The target is large ribosomal subunit protein uL5 from Desulfitobacterium hafniense.

Target sequence: MARLKDKFSNEIAPALQQKFNYKNVMQIPKLEKVVINVGVGEAIQNSKAIDAAVGDLSKITGQKPVVTRAKKSIAAFKLRTGMPIGTKVTLRGDRMYEFVDRLMNVALPRVRDFHGVSDKAFDGRGNYTLGIKEQLIFPEIEYDKIDKVRGMDIIFVTTAKTDEEARELLGMLGMPFRK

Starting minibinder: MTEKEFVEILKEILEEGLKKGYSDARIQRKFFRAFNRFLGEDPDDIKEDDKVYEAIIFKQVYPMVLKMMAERANQ

In silico complex, binder last:
Amino acid sequence: MARLKDKFSNEIAPALQQKFNYKNVMQIPKLEKVVINVGVGEAIQNSKAIDAAVGDLSKITGQKPVVTRAKKSIAAFKLRTGMPIGTKVTLRGDRMYEFVDRLMNVALPRVRDFHGVSDKAFDGRGNYTLGIKEQLIFPEIEYDKIDKVRGMDIIFVTTAKTDEEARELLGMLGMPFRK
Amino acid sequence: MTEKEFVEILKEILEEGLKKGYSDARIQRKFFRAFNRFLGEDPDDIKEDDKVYEAIIFKQVYPMVLKMMAERANQ
């Protein structure tokens, strides 16, 4: 059983209900899914770069990533329909909570000069995007075995209707917002 | 909407965001709405899977906007 899943059910959800005075339990914001995206700009010229990114993301999440592909041709960006442009994983349920726990308590403290994450990265609809500059912050990744240092975007999708509610949810889950 | 119009709309969204200090996430949501219009879809139909695609476009548009602004300053 994921520790943060239990914490959400037993501690965080009641605290949110009390703080925001929700009338029924369906209104209580929860973490719906976490999407991890790695953009691979060099994929146009090097299919091995996609494979390396897929490998890294698989090790970090324990789940097989999908290759993301362009939906429409855009000549200005050198994009063609169907062209690989990156890779992603969508985490839900126990795997989601286990990943979030490792991210907040193991990976983020390994960031060089870490002073917390921005509280301004919400999208206006209760979703939060965390930019990671180096996959090496994850202990599953071995420095000597990577092809190159890559960043990723970690998108926290919540059921919150406002950024304020989402911020409280993520903070109670352990997100280290910058003060 | 044409490809050319779409690219110009993305540049305008990013330029405005930089001037007003919008977060990357807020700019990316505006990109998502523009992308849906380009596909001929409802701009308010937010699809989480498309957020990954828009984030990639954002990272490509950003240097184009910086170059454009620098060139305008030299005219």
């Amino acid at each position: 059983m994921a520790r943060l899943k239990d914490k959400f059910s037993n501690e965080i959800a009641p605290a949110l209900q009390q703080k925001f005075n929700y009338k029924n339990v369906m209104q209580i914001p929860k973490l719906e899914k976490v999407v991890i995206n790695v953009g691979v700009g060099e994929a146009i010229q090097n299919s091995k770069a996609i494979d390396a990114a897929v490998g890294d993301l698989s090790k970090i999440t324990g789940q097989k990533p999908v290759v993301t592909r362009a939906k429409k041709s855009i000549a200005a960006f050198k994009l063609r329909t169907g062209m690989p442009i990156g890779t992603k994983v969508t985490l839900r349920g126990d795997r989601m909570y286990e990943f979030v726990d490792r991210l907040m308590n193991v990976a983020l403290p390994r960031v060089r000069d870490f002073h917390g994450v921005s509280d301004k990265a919400f999208d206006g609809r209760g979703n939060y995007t965390l930019g990671i500059k180096e996959q090496l912050i994850f202990p599953e990744i071995e420095y000597d075995k990577i092809d190159k240092v890559r960043g990723m975007d970690i998108i926290f999708v919540t059921t919150a209707k406002t950024d304020e509610e989402a911020r409280e949810l993520l903070g109670m889950l352990g997100m280290p917002f910058r003060k | 909407m044409t490809e050319k119009e779409f690219v110009e709309i993305l540049k305008e969204i990013l330029e405005e965001g930089l001037k007003k200090g919008y977060s990357d996430a807020r700019i990316q949501r505006k990109f998502f709405r523009a992308f849906n219009r380009f596909l001929g879809e409802d701009p308010d139909d937010i699809k989480e899977d498309d957020k990954v695609y828009e984030a990639i476009i954002f990272k490509q548009v950003y240097p184009m906007v910086l170059k454009m602004m620098a060139e305008r300053a030299n005219q």

Every structure and outcome here comes from computed predictions of the interface, and none from measurement.

Trial 1 adds E3→F to the binder's first helix, which should make binding weaker. An acidic side chain gives way to an aromatic ring, but neither version can be placed reliably on the target, so contacts cannot explain the drop. The starting sequence remains the working design.

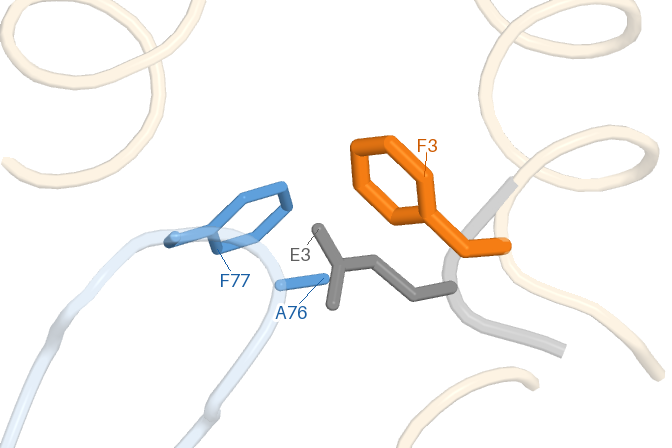
E3→F beside target A76 and F77, with the old binder overlaid on the new pose, the old side chain in gray, the new one in orange and target residues in blue. Here and below, any dashes link polar atoms that lie close in one sampled model; the text goes by what most predictions agree on, which may be fewer bonds.

In trial 2, K59→R is made in the binder's third helix, and predicted binding is comparable. The substitution preserves the positive charge, and the binder's placement stays uncertain. The working design keeps K59.

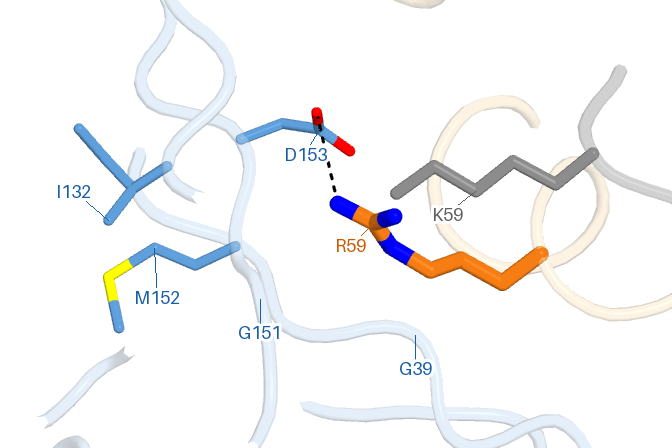
K59→R with target G39, I132, G151, M152 and D153.

What Y53→M does in trial 3 is reduce predicted binding. A flexible side chain replaces an aromatic one in helix 3, with no dependable pose on either side of the change to show why it hurts. It is set aside.

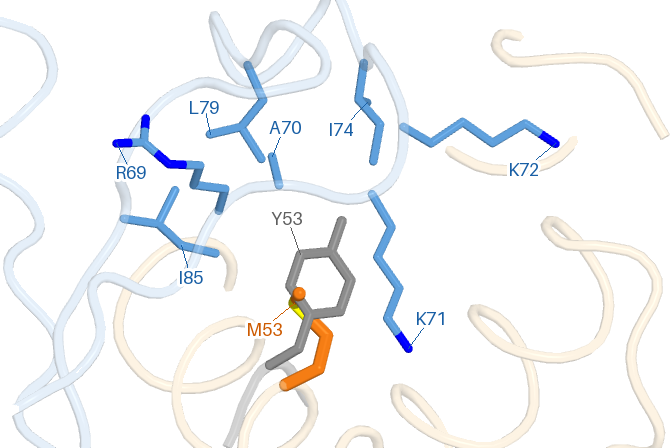
Y53→M with target residues including K71, K72, I74 and I85.

For trial 4, Y53→L, the model reports impaired binding. Branched, hydrophobic leucine also falls short of tyrosine, again without a trustworthy structure to interpret, and the working design is unchanged.

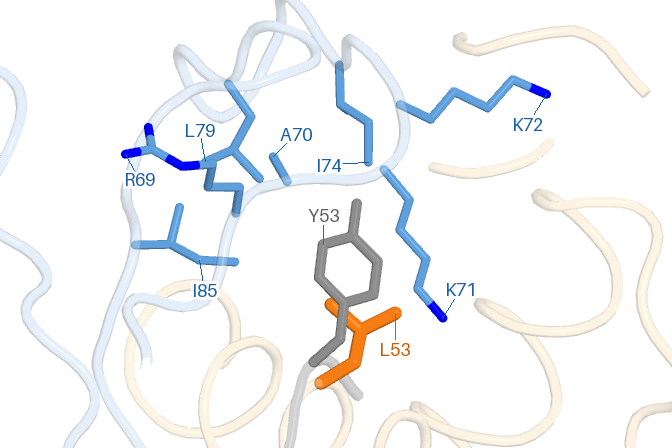
Y53→L with target residues including K71, K72, L79 and I85.

With K51→Y in trial 5, the modelled association seems to improve. The binder now takes up a well-defined position, with the new tyrosine on helix 3 resting against N37 and I155 in the target's strands. A broad ring plausibly covers the nonpolar I155 better than a charged, mobile lysine can. Y51 joins the working design.

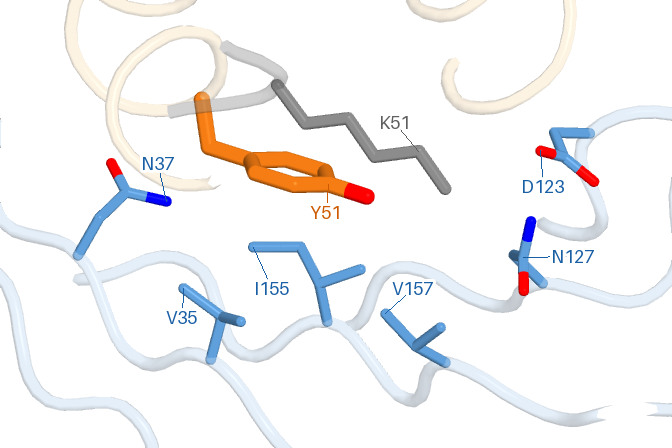
K51→Y with target residues including V35, N37 and I155.

Trial 6 adds Q28→E and E48→T together, which should make binding much weaker. Beforehand, binder Q28 in helix 2 hydrogen bonds to target T129. Binder E48 in helix 3 lies against target K33, V35, K88 and T90, forming salt bridges to K33, K88 and R92 and a hydrogen bond to T90.

Afterwards, the binder has no reliable placement. Taking an acid away from such a basic patch is a plausible cause, but the new charge at position 28 could also contribute. Both substitutions are dropped.

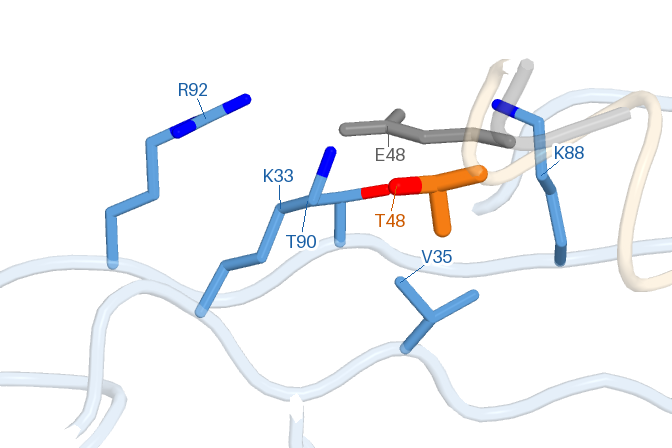
E48→T, with the variant overlaid on the earlier pose, beside target K33, V35, K88, T90 and R92.

If E48→D is made instead, as in trial 7, binding is expected to be comparable. The shorter acid keeps the salt bridge to target K33 and the hydrogen bond to T90, but gives up the bridges to K88 and R92. Binder Y51 also picks up target V35. This suggests that an acid here need not reach every basic neighbor. The working design retains E48.

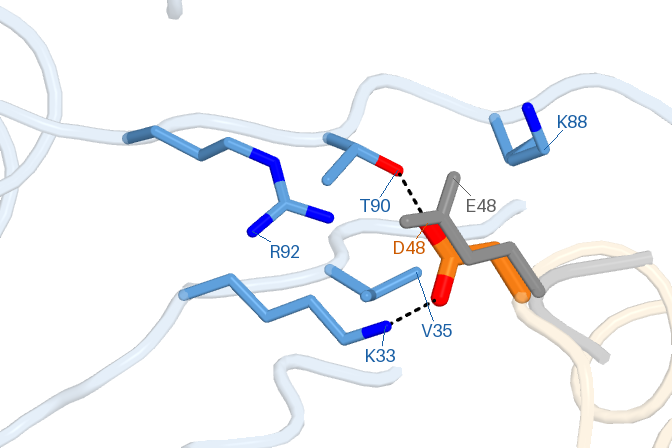
E48→D with target K33, V35, K88, T90 and R92.

Trial 8 pairs E48→D with Y53→V, and what the pair does is boost predicted binding substantially. Binder D48 again engages target K33 and T90. At binder position 53, tyrosine lies against target A70, K71 and I85 and hydrogen bonds to the backbone of K71 and K72, whereas valine touches only I85. Binder Y51 gains target V35, while binder S23, A25 and Q28 lose their contacts with target K120, A121 and T129, respectively.

Since E48→D alone changes little, the gain appears to come from Y53→V, at least alongside D48. The shrinking contacts do not explain it. Compact valine may let the helix seat more comfortably, although size cannot be the whole story, because methionine and leucine both trail tyrosine in the starting background. Both substitutions enter the working design.

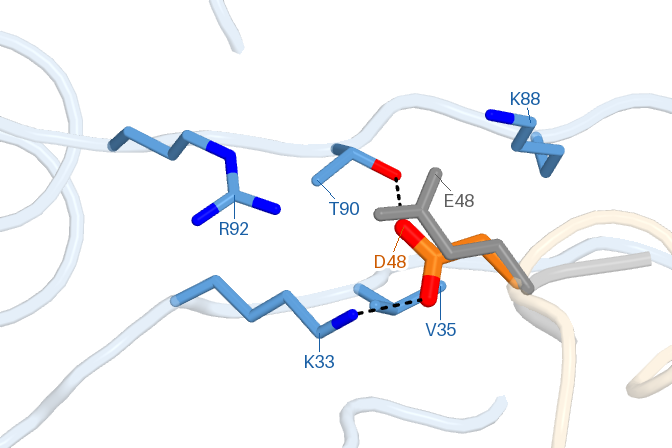
The E48→D substitution of trial 8, with target K33, V35, K88, T90 and R92.

The model's verdict on trial 9, E54→I, is improved binding. Neither side chain at this helix 3 position makes lasting contact with the target, but nearby binder I57 gains a contact with target L79. The benefit is presumably indirect, perhaps through the way the helix packs within the binder. I54 is carried forward.

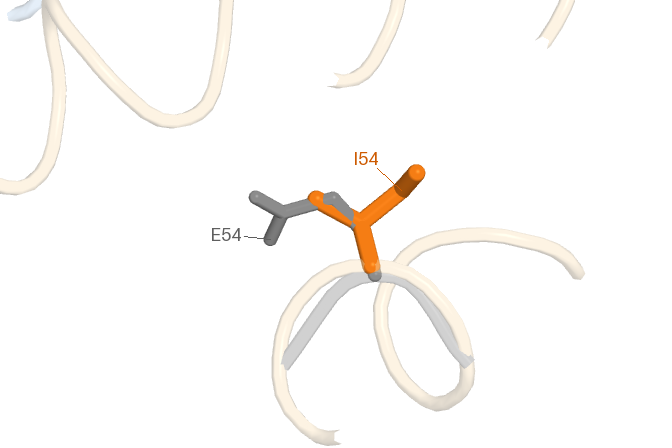
E54→I, with no target residue near enough to be drawn.

With R26→M in trial 10, the predicted association seems to hold. Both side chains reach from helix 2 to target D123, and binder A25 gains a contact with target F122. Arginine's charge apparently matters little here, despite its acidic neighbor. The working design keeps R26.

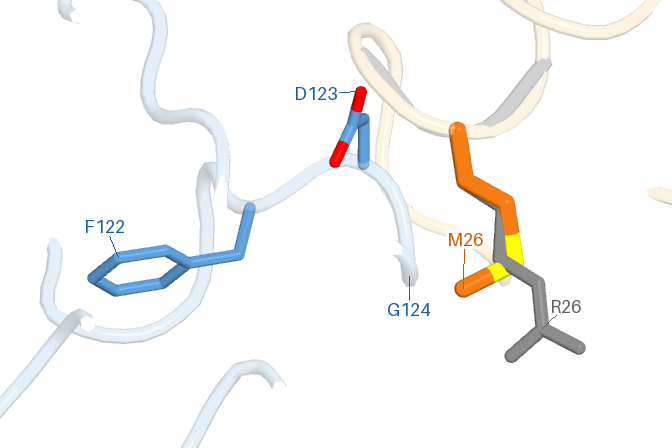
R26→M with target F122, D123 and G124.

Adding I57→F in trial 11 should make binding far weaker. Isoleucine on helix 3 nestles against F77 and L79 in a target loop. Phenylalanine keeps both and also reaches target I74, but binder Q60 loses its hydrogen bond to the backbone of target F77. The ring may be too bulky, disturbing the fit even as it touches more of the loop. I57 stays.

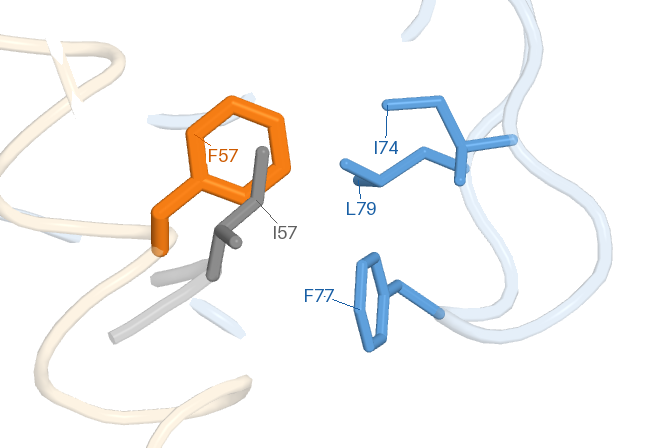
I57→F with target I74, F77 and L79.

If A25→Y and Y51→V are made, as in trial 12, binding is predicted to be much poorer. On helix 2, binder A25 touches only target D123, while tyrosine adds A121 and T129. At binder position 51, valine keeps target I155 but trades V35 for N37, and binder D50 stops resting against target K71. Crowding at 25, reduced coverage at 51 or both could be responsible. Neither substitution is kept.

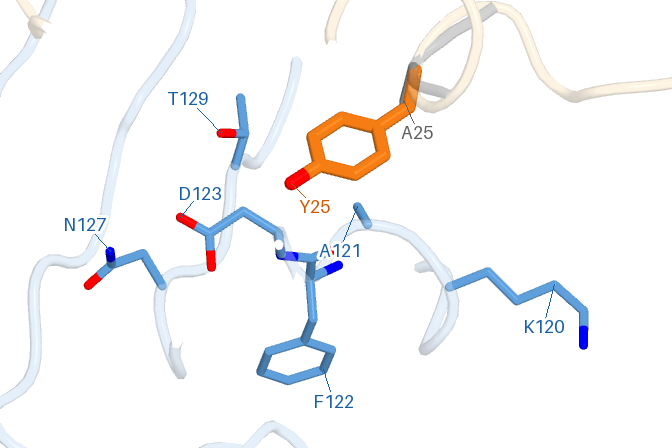
A25→Y, with the old binder overlaid on the new pose, near target residues including A121, D123 and T129.

Trial 13 combines A25→L with A55→T, and the effect is to reduce modelled binding. Leucine extends beyond target D123 to N127, Y128 and T129. Binder A55 on helix 3 only grazes target D153, and threonine grazes N37 as well. Binder S23 gains target A121 and binder Y51 gains target N37, but binder R29 no longer lies against target D123.

A larger residue at 25 again accompanies a loss, though its effect cannot be separated from its partner's. The working design keeps both alanines.

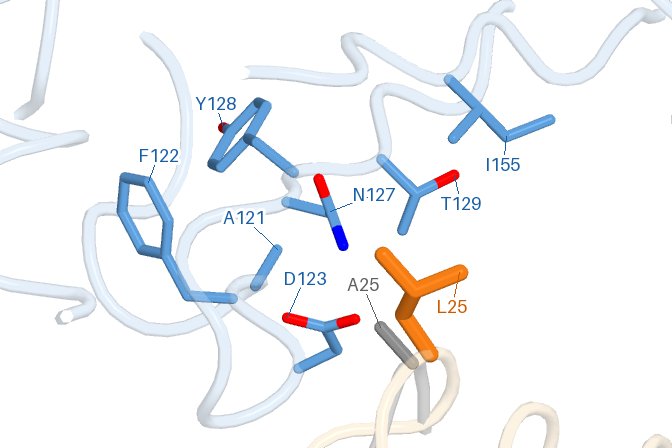
A25→L with target residues including D123, N127, Y128 and T129.

For F38→D with L39→V in trial 14, the model reports severely impaired binding. In helix 2, binder F38 covers target K72 and I74, and binder L39 also leans on K72. Aspartate replaces the ring's packing with a salt bridge to K72, while valine makes no consistent contact.

Binder F6 and F35 now touch target K72, but binder L10 loses target F77, binder D50 loses its packing against target K71, and binder R33 approaches the similarly charged target R125. An exposed salt bridge is probably a poor exchange for nonpolar packing, though either substitution could drive the loss. Both are discarded.

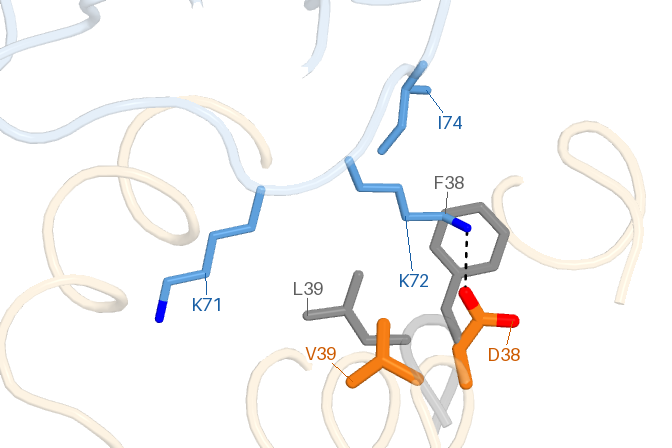
F38→D and L39→V with target K71, K72 and I74.

With V52→Y and V53→G in trial 15, the computed association seems to deteriorate sharply. Binder V52 sits among target N37, T68 and I85, and binder V53 also meets I85. In the variant the binder shifts, with tyrosine on target V35 and I155 and glycine just brushing I85. Binder D48 and Y51 both lose target V35, and target F77 exchanges binder V7 for M64 and V65.

The tyrosine may not fit the valine's space, and glycine may loosen helix 3, but the pair leaves the cause open. Both valines stay.

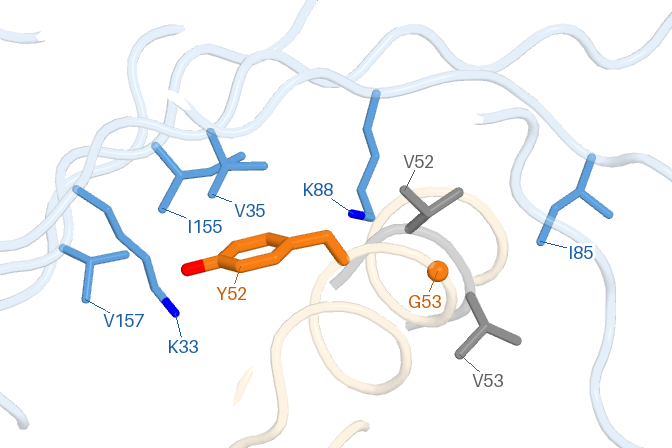
V52→Y and V53→G, with the old binder overlaid on the new pose, near target residues including V35, I85 and I155.

Trial 16 adds V53→A, which should make binding little different. Alanine only skims target I85, where valine packs against it, so that contact appears to be dispensable. This fits the idea that valine's advantage lies partly in being compact. The working design retains V53.

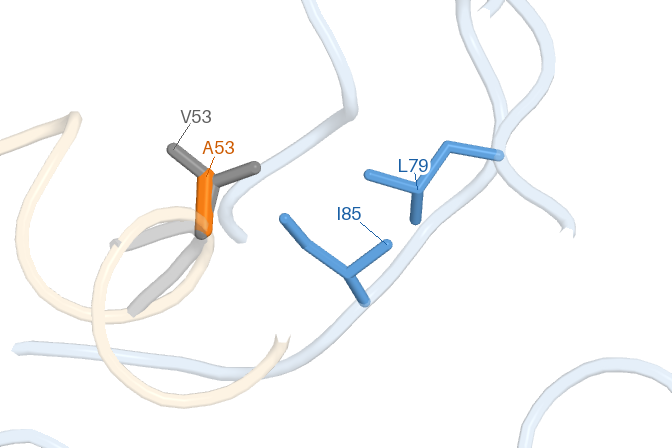
V53→A with target L79 and I85.

If L39→F is made, as in trial 17, predicted binding is poorer. The ring keeps leucine's contact with target K72 and adds I74, but binder F38 loses both. Packing against target K71 passes from binder D50 to D49, while binder F35 gains target I74 and binder S23 gains target A121. The new ring seems to displace its neighbor from a useful position, and L39 stays.

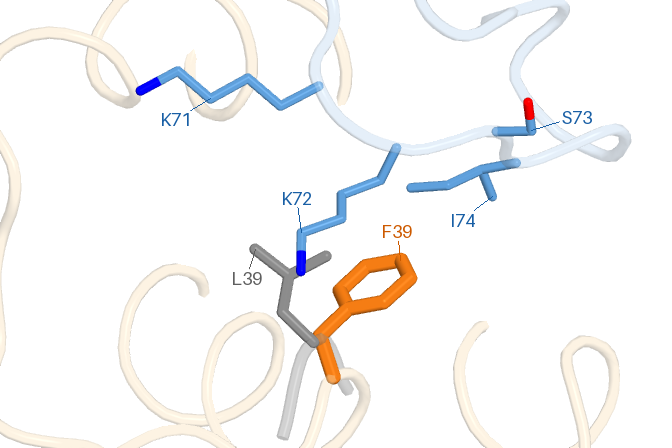
L39→F with target K71, K72, S73 and I74.

The best design of the series carries E48→D, K51→Y, Y53→V and E54→I. It has a confidently modelled interface and is predicted to bind far better than the start.

Final sequence: MTEKEFVEILKEILEEGLKKGYSDARIQRKFFRAFNRFLGEDPDDIKDDDYVVIAIIFKQVYPMVLKMMAERANQ

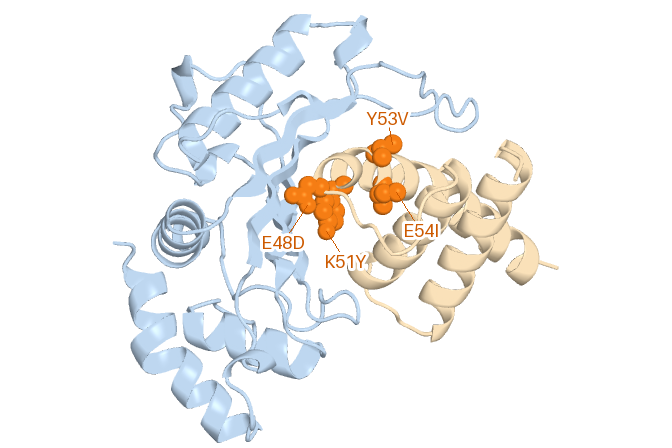
The final complex, with the target in pale blue, the binder in pale orange and the side chains that differ from the start as orange spheres.

The predictions favor a binder whose third helix brings both charge and nonpolar packing to the target's strands. That means an acid at binder position 48 facing target K33 and T90, a tyrosine at 51 over target V35 and I155, and compact residues near target I85, with valine at 52 and valine or alanine at 53. In the final model, binder D49 and D50 add salt bridges to target K88 and K71, respectively. Isoleucine is favored over glutamate at binder position 54, even without steady target contact.

Along the target loop from K72 to L79, the predictions favor closely fitted hydrophobic side chains: binder F38 and L39 at the K72 end, and binder I57 against target F77 and L79. Binder V7, L10 and V61 also surround target F77, while binder E3 and Q60 hydrogen bond to the loop's backbone.

The predictions argue against phenylalanine at binder positions 3, 39 and 57. With less certainty, since these changes come in pairs, they also discourage bulk at 25 or 52, glycine at 53, and losing the acid at 48 or the rings at 38 and 51. Across this surface, a side chain that preserves its neighbors' contacts tends to fare better than one that simply reaches more of the target.